Student: The target is a STAS/SEC14 domain-containing protein from Gillisia: MIEKITEFYRMEFYDSYVIIEANANIVVNSAIAEKTIQTILDQFNGKKFVLISNRTSNYTLKLDAYSPGILKKVKGIAIVSKNEEVRKNAILEQEKFDSSFAFFENLDDAKHWAENFFVSY

The starting binder is a nanobody: QVQLQESGGGLVQPGSSLRLSCAASGFRISKYNMHWVRQAPGKGPEWVSSISAYTDKTNYATSVKGRFSISRDNPSKTLYLQMNSLRPEDSAVYYCAADFYFGPKPRLSLFAYRGQGTQVTVSS

Predicted complex (target, then binder):
């Protein structure tokens, strides 16, 4: 596990997935999302991965954050939250993402999902 | 625009069979867990069955296991519930629903989409 902290996110990197947590009170738009995804792509160095968005802080996600093209190496996204408004917004996010999209209320379930994501053959 | 439309309900005698259909539009059902839920008059909703996104793994409530069978056809965006050996206590409005919640147990409050329902009445 490798940890990276930026102005916008705390990230924990595992072999085939990353857990990201946005800092409080930020607005995540396409520009921030692209910079964040590029940092993640550099860490995985061409390997496919899934992303766990652990939504523990109050922040705003703009739907333009799901820019096509740069997300092609992200094979799945999981949203982790107990907040109903986050879940309702995640329905809209699901429609913007072309690959596997999952919702969980706790991080351990999302980690289990991610750890088994590429094993199923 | 997302829609789920149930059909195939009716009035039947105990021991009969019915097949419910749920037609989806506006989304790809293969990306969602699909569910059947029923609600009898004056009672809360009861989860009946699910078929998992991607894997098609099925699960059933104890009260219907062995009698009901869930299936789906992803190209036609249609979910099915085959109901055999129907009993009077199976009488309810049957709804189909979709979610992307992958926790260990069904959570009815977390459905992303739900249909209007089809009435099933089982009486002598």
């Amino acid at each position: 596990m490798i940890e990276k902290i930026t102005e916008f996110y705390r990230m924990e990197f595992y072999d085939s997935y990353v857990i990201i947590e946005a800092n409080a009170n930020i607005v995540v738009n396409s520009a921030i999302a692209e910079k964040t995804i590029q940092t993640i792509l550099d860490q995985f160095n061409g390997k496919k991965f899934v992303l766990i968005s652990n939504r523990t802080s109050n922040y705003t996600l703009k739907l333009d954050a799901y820019s096509p093209g740069i997300l092609k190496k992200v094979k799945g996204i999981a949203i982790v939250s107990k907040n109903e408004e986050v879940r309702k917004n995640a329905i809209l996010e699901q429609e913007k993402f072309d690959s596997s999209f999952a919702f969980f209320e706790n991080l351990d379930d999302a980690k289990h999902w991610a750890e088994n994501f590429f094993v199923s053959y | 625009q997302v829609q789920l439309q149930e059909s195939g309900g009716g009035l039947v005698q105990p021991g009969s069979s019915l097949r419910l259909s749920c037609a989806a539009s506006g989304f790809r059902i293969s990306k969602y867990n699909m569910h059947w839920v029923r609600q009898a008059p004056g009672k809360g909703p009861e989860w009946v069955s699910s078929i998992s996104a991607y894997t098609d793994k099925t699960n059933y409530a104890t009260s219907v296991k062995g009698r009901f069978s869930i299936s789906r056809d992803n190209p036609s965006k249609t979910l099915y519930l085959q109901m055999n050996s129907l009993r009077p206590e199976d009488s309810a409005v049957y709804y189909c629903a979709a979610d992307f919640y992958f926790g260990p147990k069904p959570r009815l409050s977390l459905f992303a989409y739900r249909g209007q329902g089809t009435q099933v009445t089982v009486s002598s």

With residues numbered sequentially along each chain, how does the nanobody sit?

Tutor: The structures and binding changes are all computed from predicted interfaces, not measured. CDR3 lies along a target strand, where binder Phe100 and Phe102 form backbone hydrogen bonds with target Phe103. Binder Phe100, Ala112 and Tyr113 meet Ile91 on a target helix, and binder Arg107 makes a salt bridge with target Glu105. CDR1 reaches target Gln94 and Phe97, while CDR2 touches target Ser100.

Student: What does mutating serine 109 to aspartate in CDR3 do?

Tutor: The predicted effect is strongly positive, and this becomes the baseline. Both residues only graze target Arg87. The added negative charge may attract that arginine, but the contacts alone don't explain the gain.

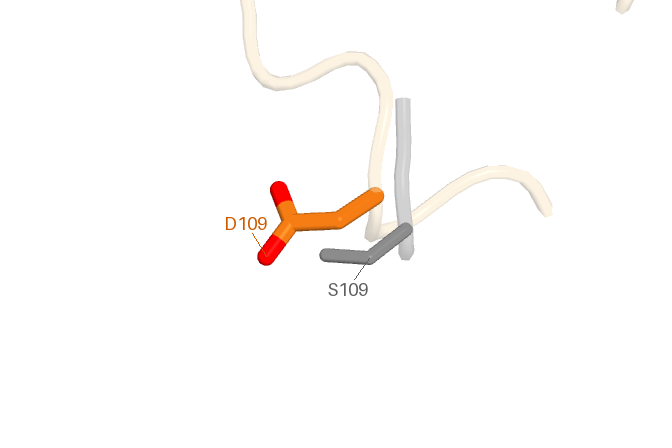
Serine 109 to aspartate, with the old side chain gray and the new orange; target residues, blue in other close-ups, are too distant to appear. Only one of the repeated predictions is pictured each time, with dashes for its possible hydrogen bonds; the discussion ignores those that don't recur across predictions.

Student: And arginine 107 to histidine?

Tutor: It ranks far worse. Arginine pairs with target Glu105, whereas the variant cannot be placed reliably. Histidine, shorter and mostly neutral, probably cannot sustain that salt bridge.

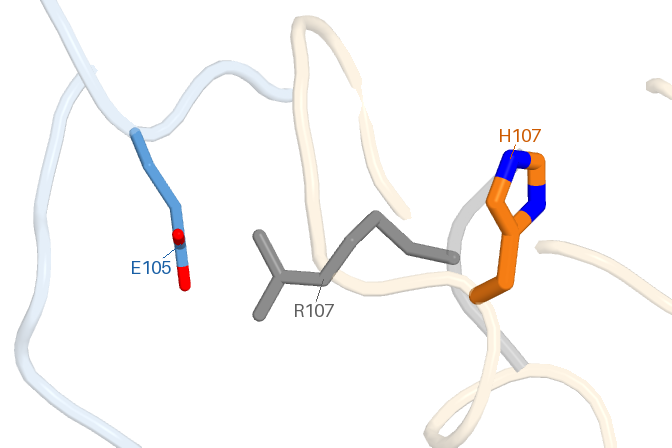
Arginine 107 to histidine, overlaid on the baseline pose beside target Glu105.

Student: What about phenylalanine 100 to leucine, glycine 103 to serine and tyrosine 113 to isoleucine?

Tutor: That variant is far inferior by the score, and its pose is uncertain. Both original rings touch target Ile91, and the glycine skims target Phe104. Lost packing or reduced loop flexibility could be responsible.

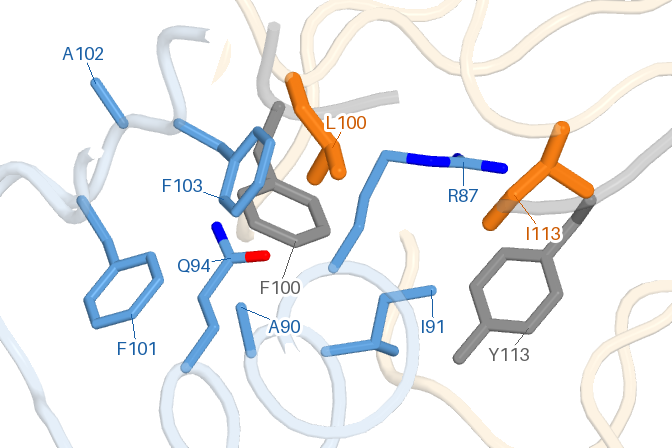
Phenylalanine 100 to leucine and tyrosine 113 to isoleucine, near target Ile91 and Phe103.

Student: Isoleucine 29 to phenylalanine, with phenylalanine 100 to methionine?

Tutor: The pair is predicted to bind much worse, with no dependable placement. Binder Ile29 in CDR1 has no steady target contact, while binder Phe100 sits between the target's helix and strand. Flexible methionine may fill that space poorly, though neither mutation is isolated.

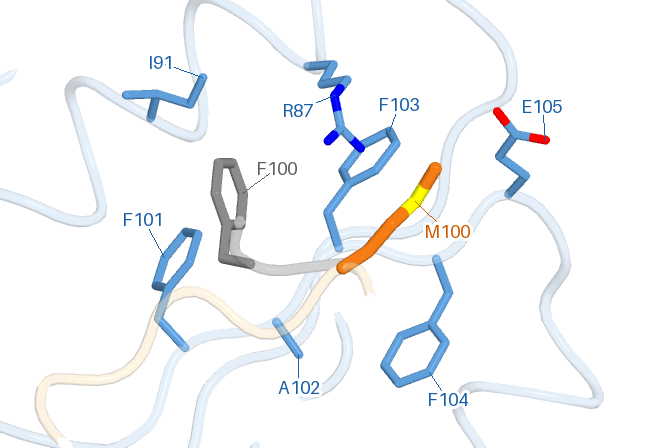
Phenylalanine 100 to methionine, with target Ile91, Phe101 and Phe103.

Student: How do arginine 28 to asparagine and phenylalanine 102 to valine fare?

Tutor: They are computed to be highly unfavorable. In the baseline, binder Arg28 pairs with target Asp98, and binder Phe102 covers target Ala102 and Phe104. The new contacts are uncertain, but losing either the charge or the ring could matter.

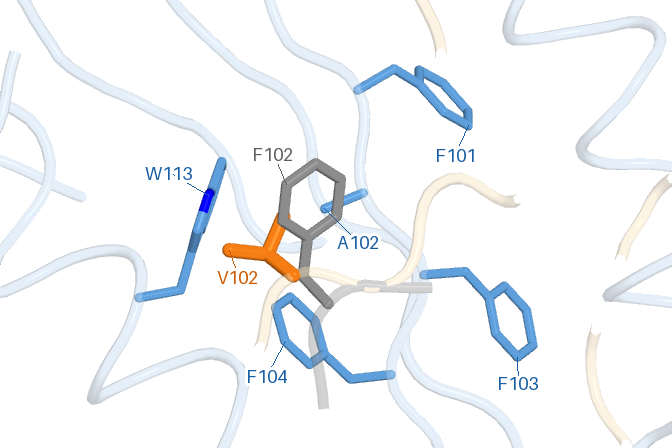
Phenylalanine 102 to valine, beside target Ala102, Phe103 and Phe104.

Student: Lysine 31 to isoleucine, with phenylalanine 100 to leucine?

Tutor: This ranks far worse and yields no trustworthy pose. Binder Lys31 in CDR1 hydrogen-bonds to the target backbone at Gln94 and Phe97, which isoleucine's side chain cannot do. The ring at binder position 100 also goes, so the cause is unresolved.

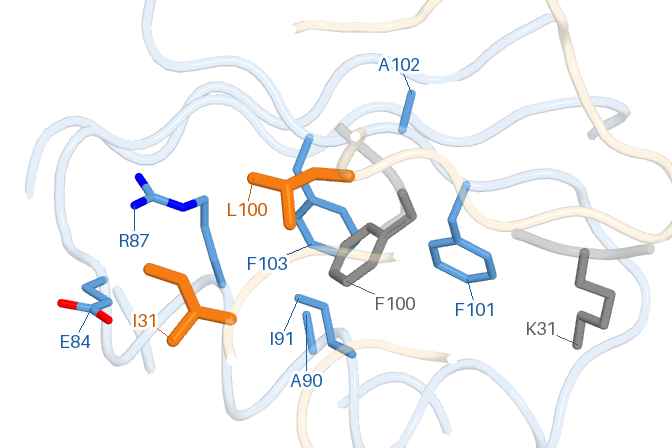
Lysine 31 to isoleucine and phenylalanine 100 to leucine, with target Ile91 and Phe103.

Student: Suppose we change lysine 31 to leucine, tyrosine 54 to histidine and phenylalanine 100 to leucine?

Tutor: The predicted effect is strongly negative. Binder Leu31 loses lysine's hydrogen bonds, and His54 in CDR2 keeps target Ser100 but loses Ser99. Binder Leu100 retains the backbone bond to target Phe103 but no longer reaches Ala90. These losses may add up.

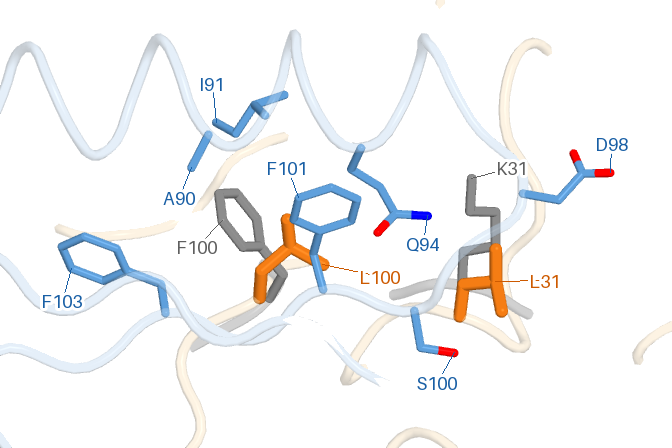
Lysine 31 to leucine and phenylalanine 100 to leucine, among target Ile91, Gln94, Asp98 and Phe103.

Student: Phenylalanine 100 to glutamate, plus leucine 110 to histidine?

Tutor: Predicted binding is much worse, and no reliable arrangement emerges. Glutamate would bring a charge into the hydrophobic patch around target Ile91 and Phe103, which is probably costly. The leucine resting against target Arg87 is replaced too.

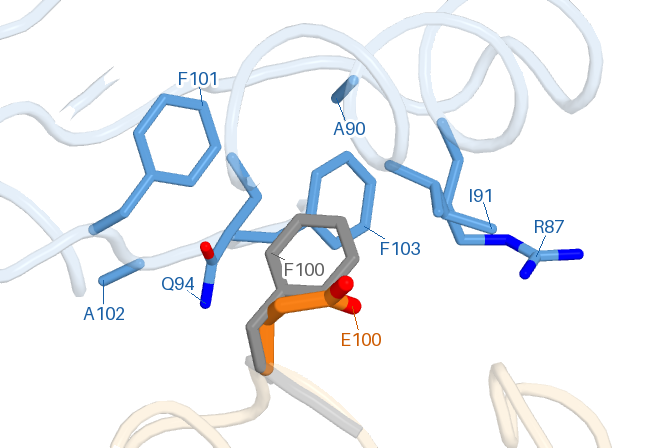
Phenylalanine 100 to glutamate, overlaid on the baseline pose near target Ile91 and Phe103.

Student: What about tyrosine 32 to phenylalanine and alanine 112 to valine?

Tutor: The variant is superior by the score, so both mutations join the baseline. Binder Phe32 stays against target Gln94 while giving up tyrosine's hydrogen bond to Glu95. Binder Val112, like alanine, touches target Ile91 and may cover it more fully, though neither mutation can take sole credit.

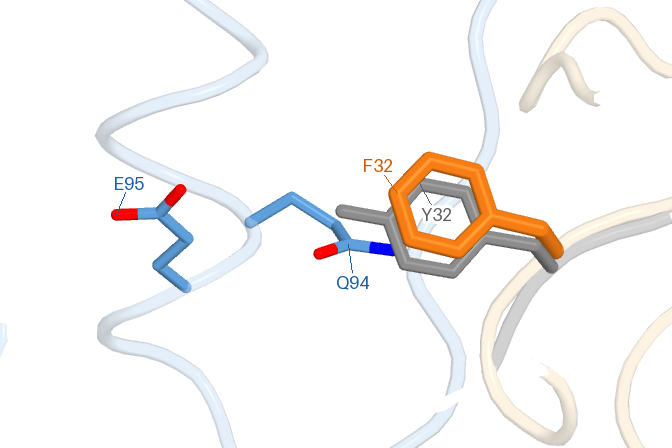
Tyrosine 32 to phenylalanine, beside target Gln94 and Glu95.

Student: Glycine 103 to tryptophan, with leucine 110 to glutamine?

Tutor: Together they rank far worse, leaving the pose unresolved. Tryptophan may crowd the spot where glycine brushes target Phe103, Phe104 and Asp109. Polar glutamine may also fit less well than leucine against target Arg87.

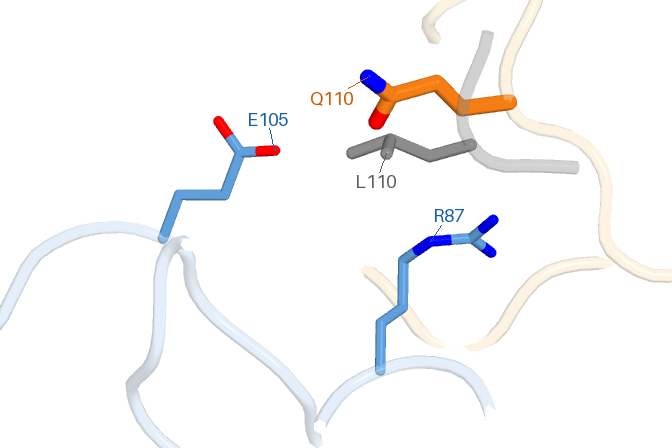
Leucine 110 to glutamine, with target Arg87 and Glu105.

Student: And leucine 110 to isoleucine alone?

Tutor: It is computed to be unfavorable. Isoleucine still touches target Arg87, adds a backbone hydrogen bond to it and reaches target Phe103, but binder Phe100 loses its contact with Arg87. Branching near the backbone may disturb neighboring packing, so extra contacts need not help.

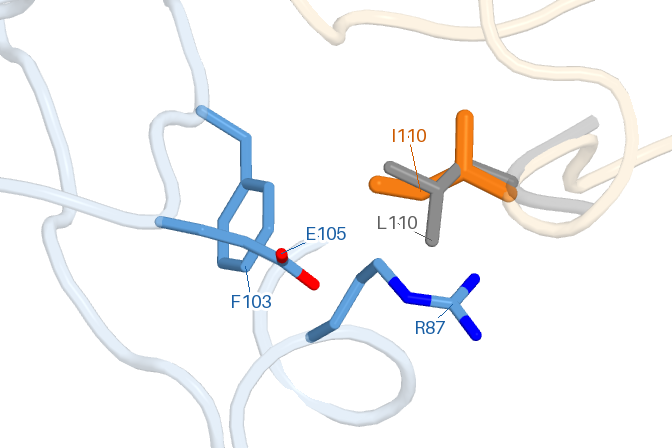
Leucine 110 to isoleucine, near target Arg87, Phe103 and Glu105.

Student: How about isoleucine 29 to phenylalanine, phenylalanine 100 to isoleucine and lysine 105 to glutamate?

Tutor: This is predicted to bind better, and all three are carried forward. Binder Ile100 keeps the backbone bond and contacts with target Ala90, Ile91, Gln94 and Phe103, but leaves Arg87 and Phe101. Binder positions 29 and 105 have no lasting target contact before or after. Elsewhere, binder Arg28 gains bonds to target Glu95 and Asp98, while target Ser99 switches partners from binder Tyr54 to Lys31. The benefit may therefore be partly indirect.

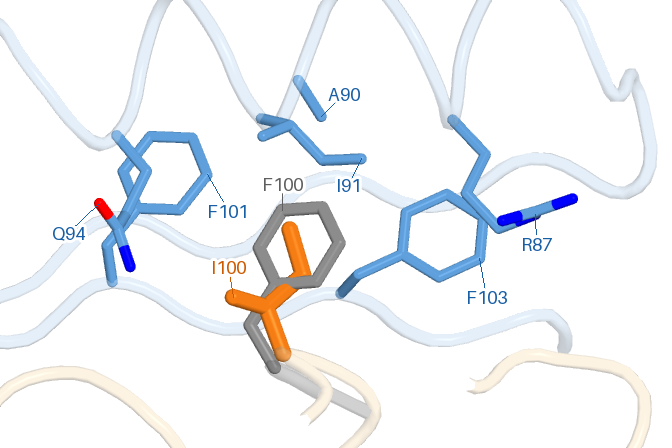
Phenylalanine 100 to isoleucine, among target Ala90, Ile91, Gln94 and Phe103.

Student: Lysine 31 to glutamine, isoleucine 100 to phenylalanine and aspartate 109 to serine?

Tutor: That combination is far inferior by the score. Binder Gln31 bonds to target Gln94 and Asp98 but loses lysine's links to Phe97 and Ser99. Binder Phe100 occupies much the same patch as isoleucine. Binder Ser109 still only skims target Arg87, yet it reverses a strongly favorable mutation, which probably contributes.

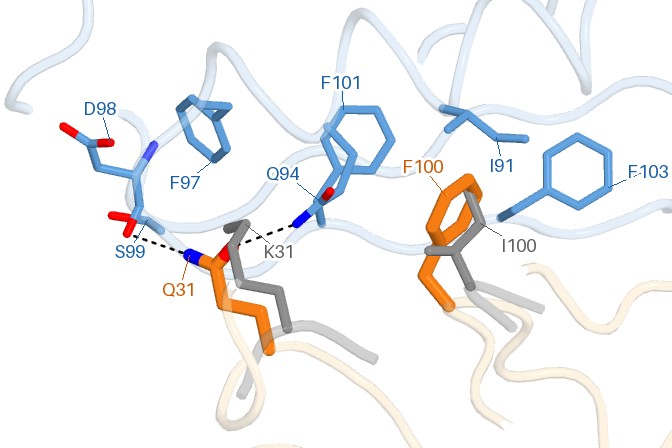
Lysine 31 to glutamine and isoleucine 100 to phenylalanine, with target Gln94, Asp98 and Phe103.

Student: Tyrosine 54 to phenylalanine, with isoleucine 100 to phenylalanine?

Tutor: The predicted effect is negative. Without its hydroxyl, binder residue 54 loses a hydrogen bond to the backbone of target Phe101, although it stays against Ser100. Binder Phe100 trades contact with target Gln94 for Phe101. Either change could explain the drop.

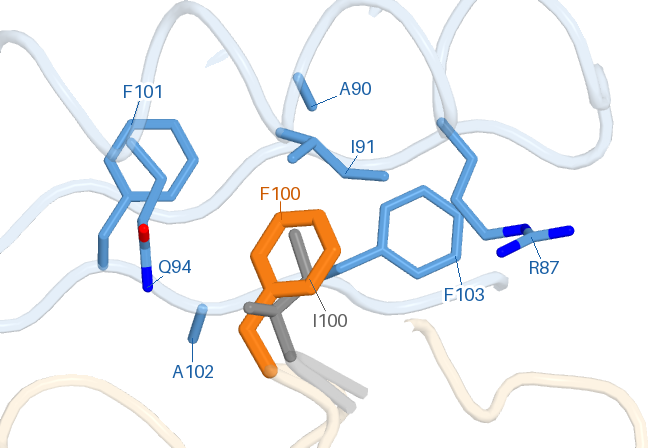
Isoleucine 100 to phenylalanine, near target Ile91, Phe101 and Phe103.

Student: What does lysine 31 to isoleucine do by itself?

Tutor: It ranks far worse. Isoleucine still leans on target Gln94, but the hydrogen bond from the binder's backbone to that residue disappears, as do those to target Phe97 and Ser99. A branched hydrophobic side chain seems ill suited to this polar site.

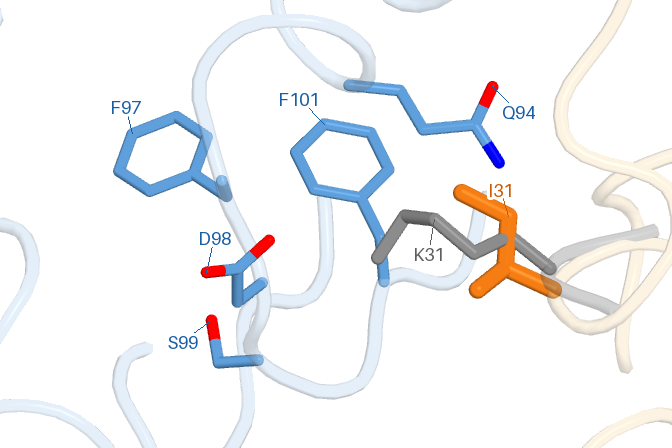
Lysine 31 to isoleucine, beside target Gln94, Phe97 and Ser99.

Student: And isoleucine 100 to asparagine?

Tutor: It is predicted to bind much worse. Asparagine preserves the backbone bond to target Phe103 and hydrogen-bonds to Gln94, but loses isoleucine's packing. A polar bond apparently cannot replace hydrophobic coverage here.

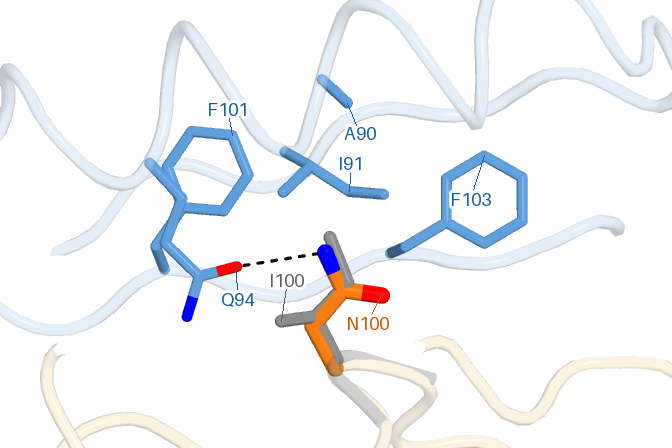
Isoleucine 100 to asparagine, with target Ala90, Ile91, Gln94 and Phe103.

Student: Lysine 31 to methionine?

Tutor: The predicted effect is about neutral, so the baseline keeps lysine. Like isoleucine, methionine loses the bonds to target Phe97 and Ser99, so those look dispensable. However, it keeps both the packing and the backbone bond with target Gln94, suggesting that a long, unbranched shape matters more than charge.

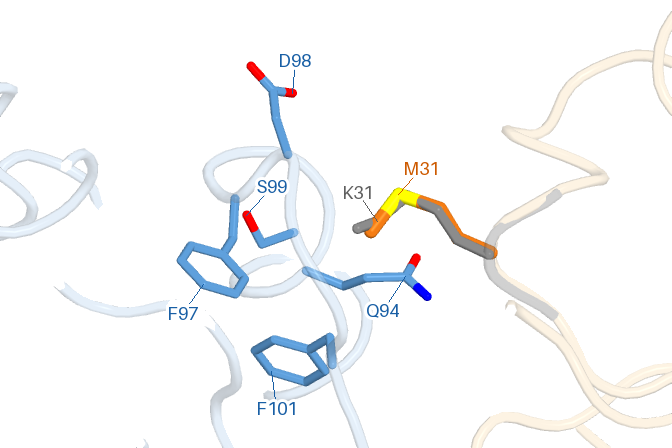
Lysine 31 to methionine, near target Gln94, Phe97 and Ser99.

Student: Phenylalanine 32 to asparagine, with leucine 110 to glycine?

Tutor: The pair is computed to be very unfavorable, and its placement is unclear. The original side chains rest against target Gln94 and Arg87, respectively. Shrinking both plausibly removes support from each end of that helix.

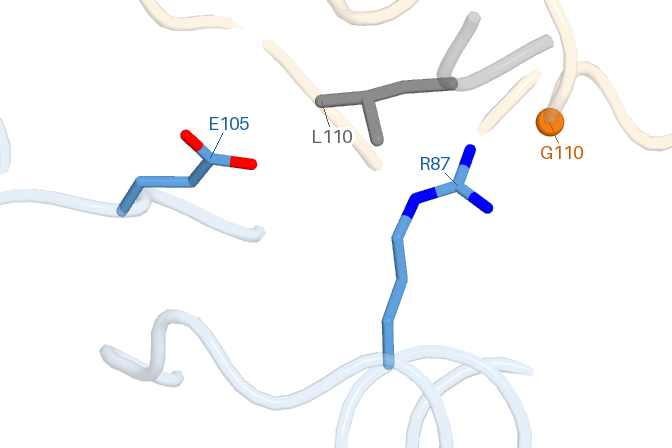
Leucine 110 to glycine, with target Arg87 and Glu105.

Student: Which design ranks best overall?

Tutor: The one carrying Phe29, Phe32, Ile100, Glu105, Asp109 and Val112. It ranks far better than the start and has a confidently predicted interface: QVQLQESGGGLVQPGSSLRLSCAASGFRFSKFNMHWVRQAPGKGPEWVSSISAYTDKTNYATSVKGRFSISRDNPSKTLYLQMNSLRPEDSAVYYCAADIYFGPEPRLDLFVYRGQGTQVTVSS

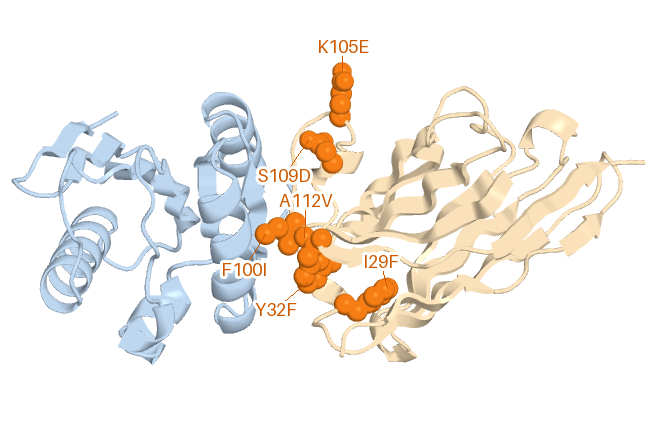
The whole final complex, target pale blue and binder pale orange, with side chains that differ from the start as orange spheres.

Student: So what does this target want from a binder?

Tutor: The predictions favor a CDR3 that pairs its backbone with target Phe103 and covers the surrounding hydrophobic surface. That means a hydrophobic side chain at binder position 100, isoleucine in the best design, with aromatics at 101 and 102 and a small hydrophobe at 112. Around this core, they favor binder Arg107 opposite target Glu105, and binder Leu110 and Asp109 near target Arg87.

In the other loops, the best design has binder Arg28 facing target Asp98, and Tyr54 bonding to the target strand. Against target Gln94, the predictions favor lysine or methionine at binder position 31, alongside a ring at 32. They disfavor polar residues at binder position 100, branching at 31, histidine at 107 and even a conservative swap of Leu110.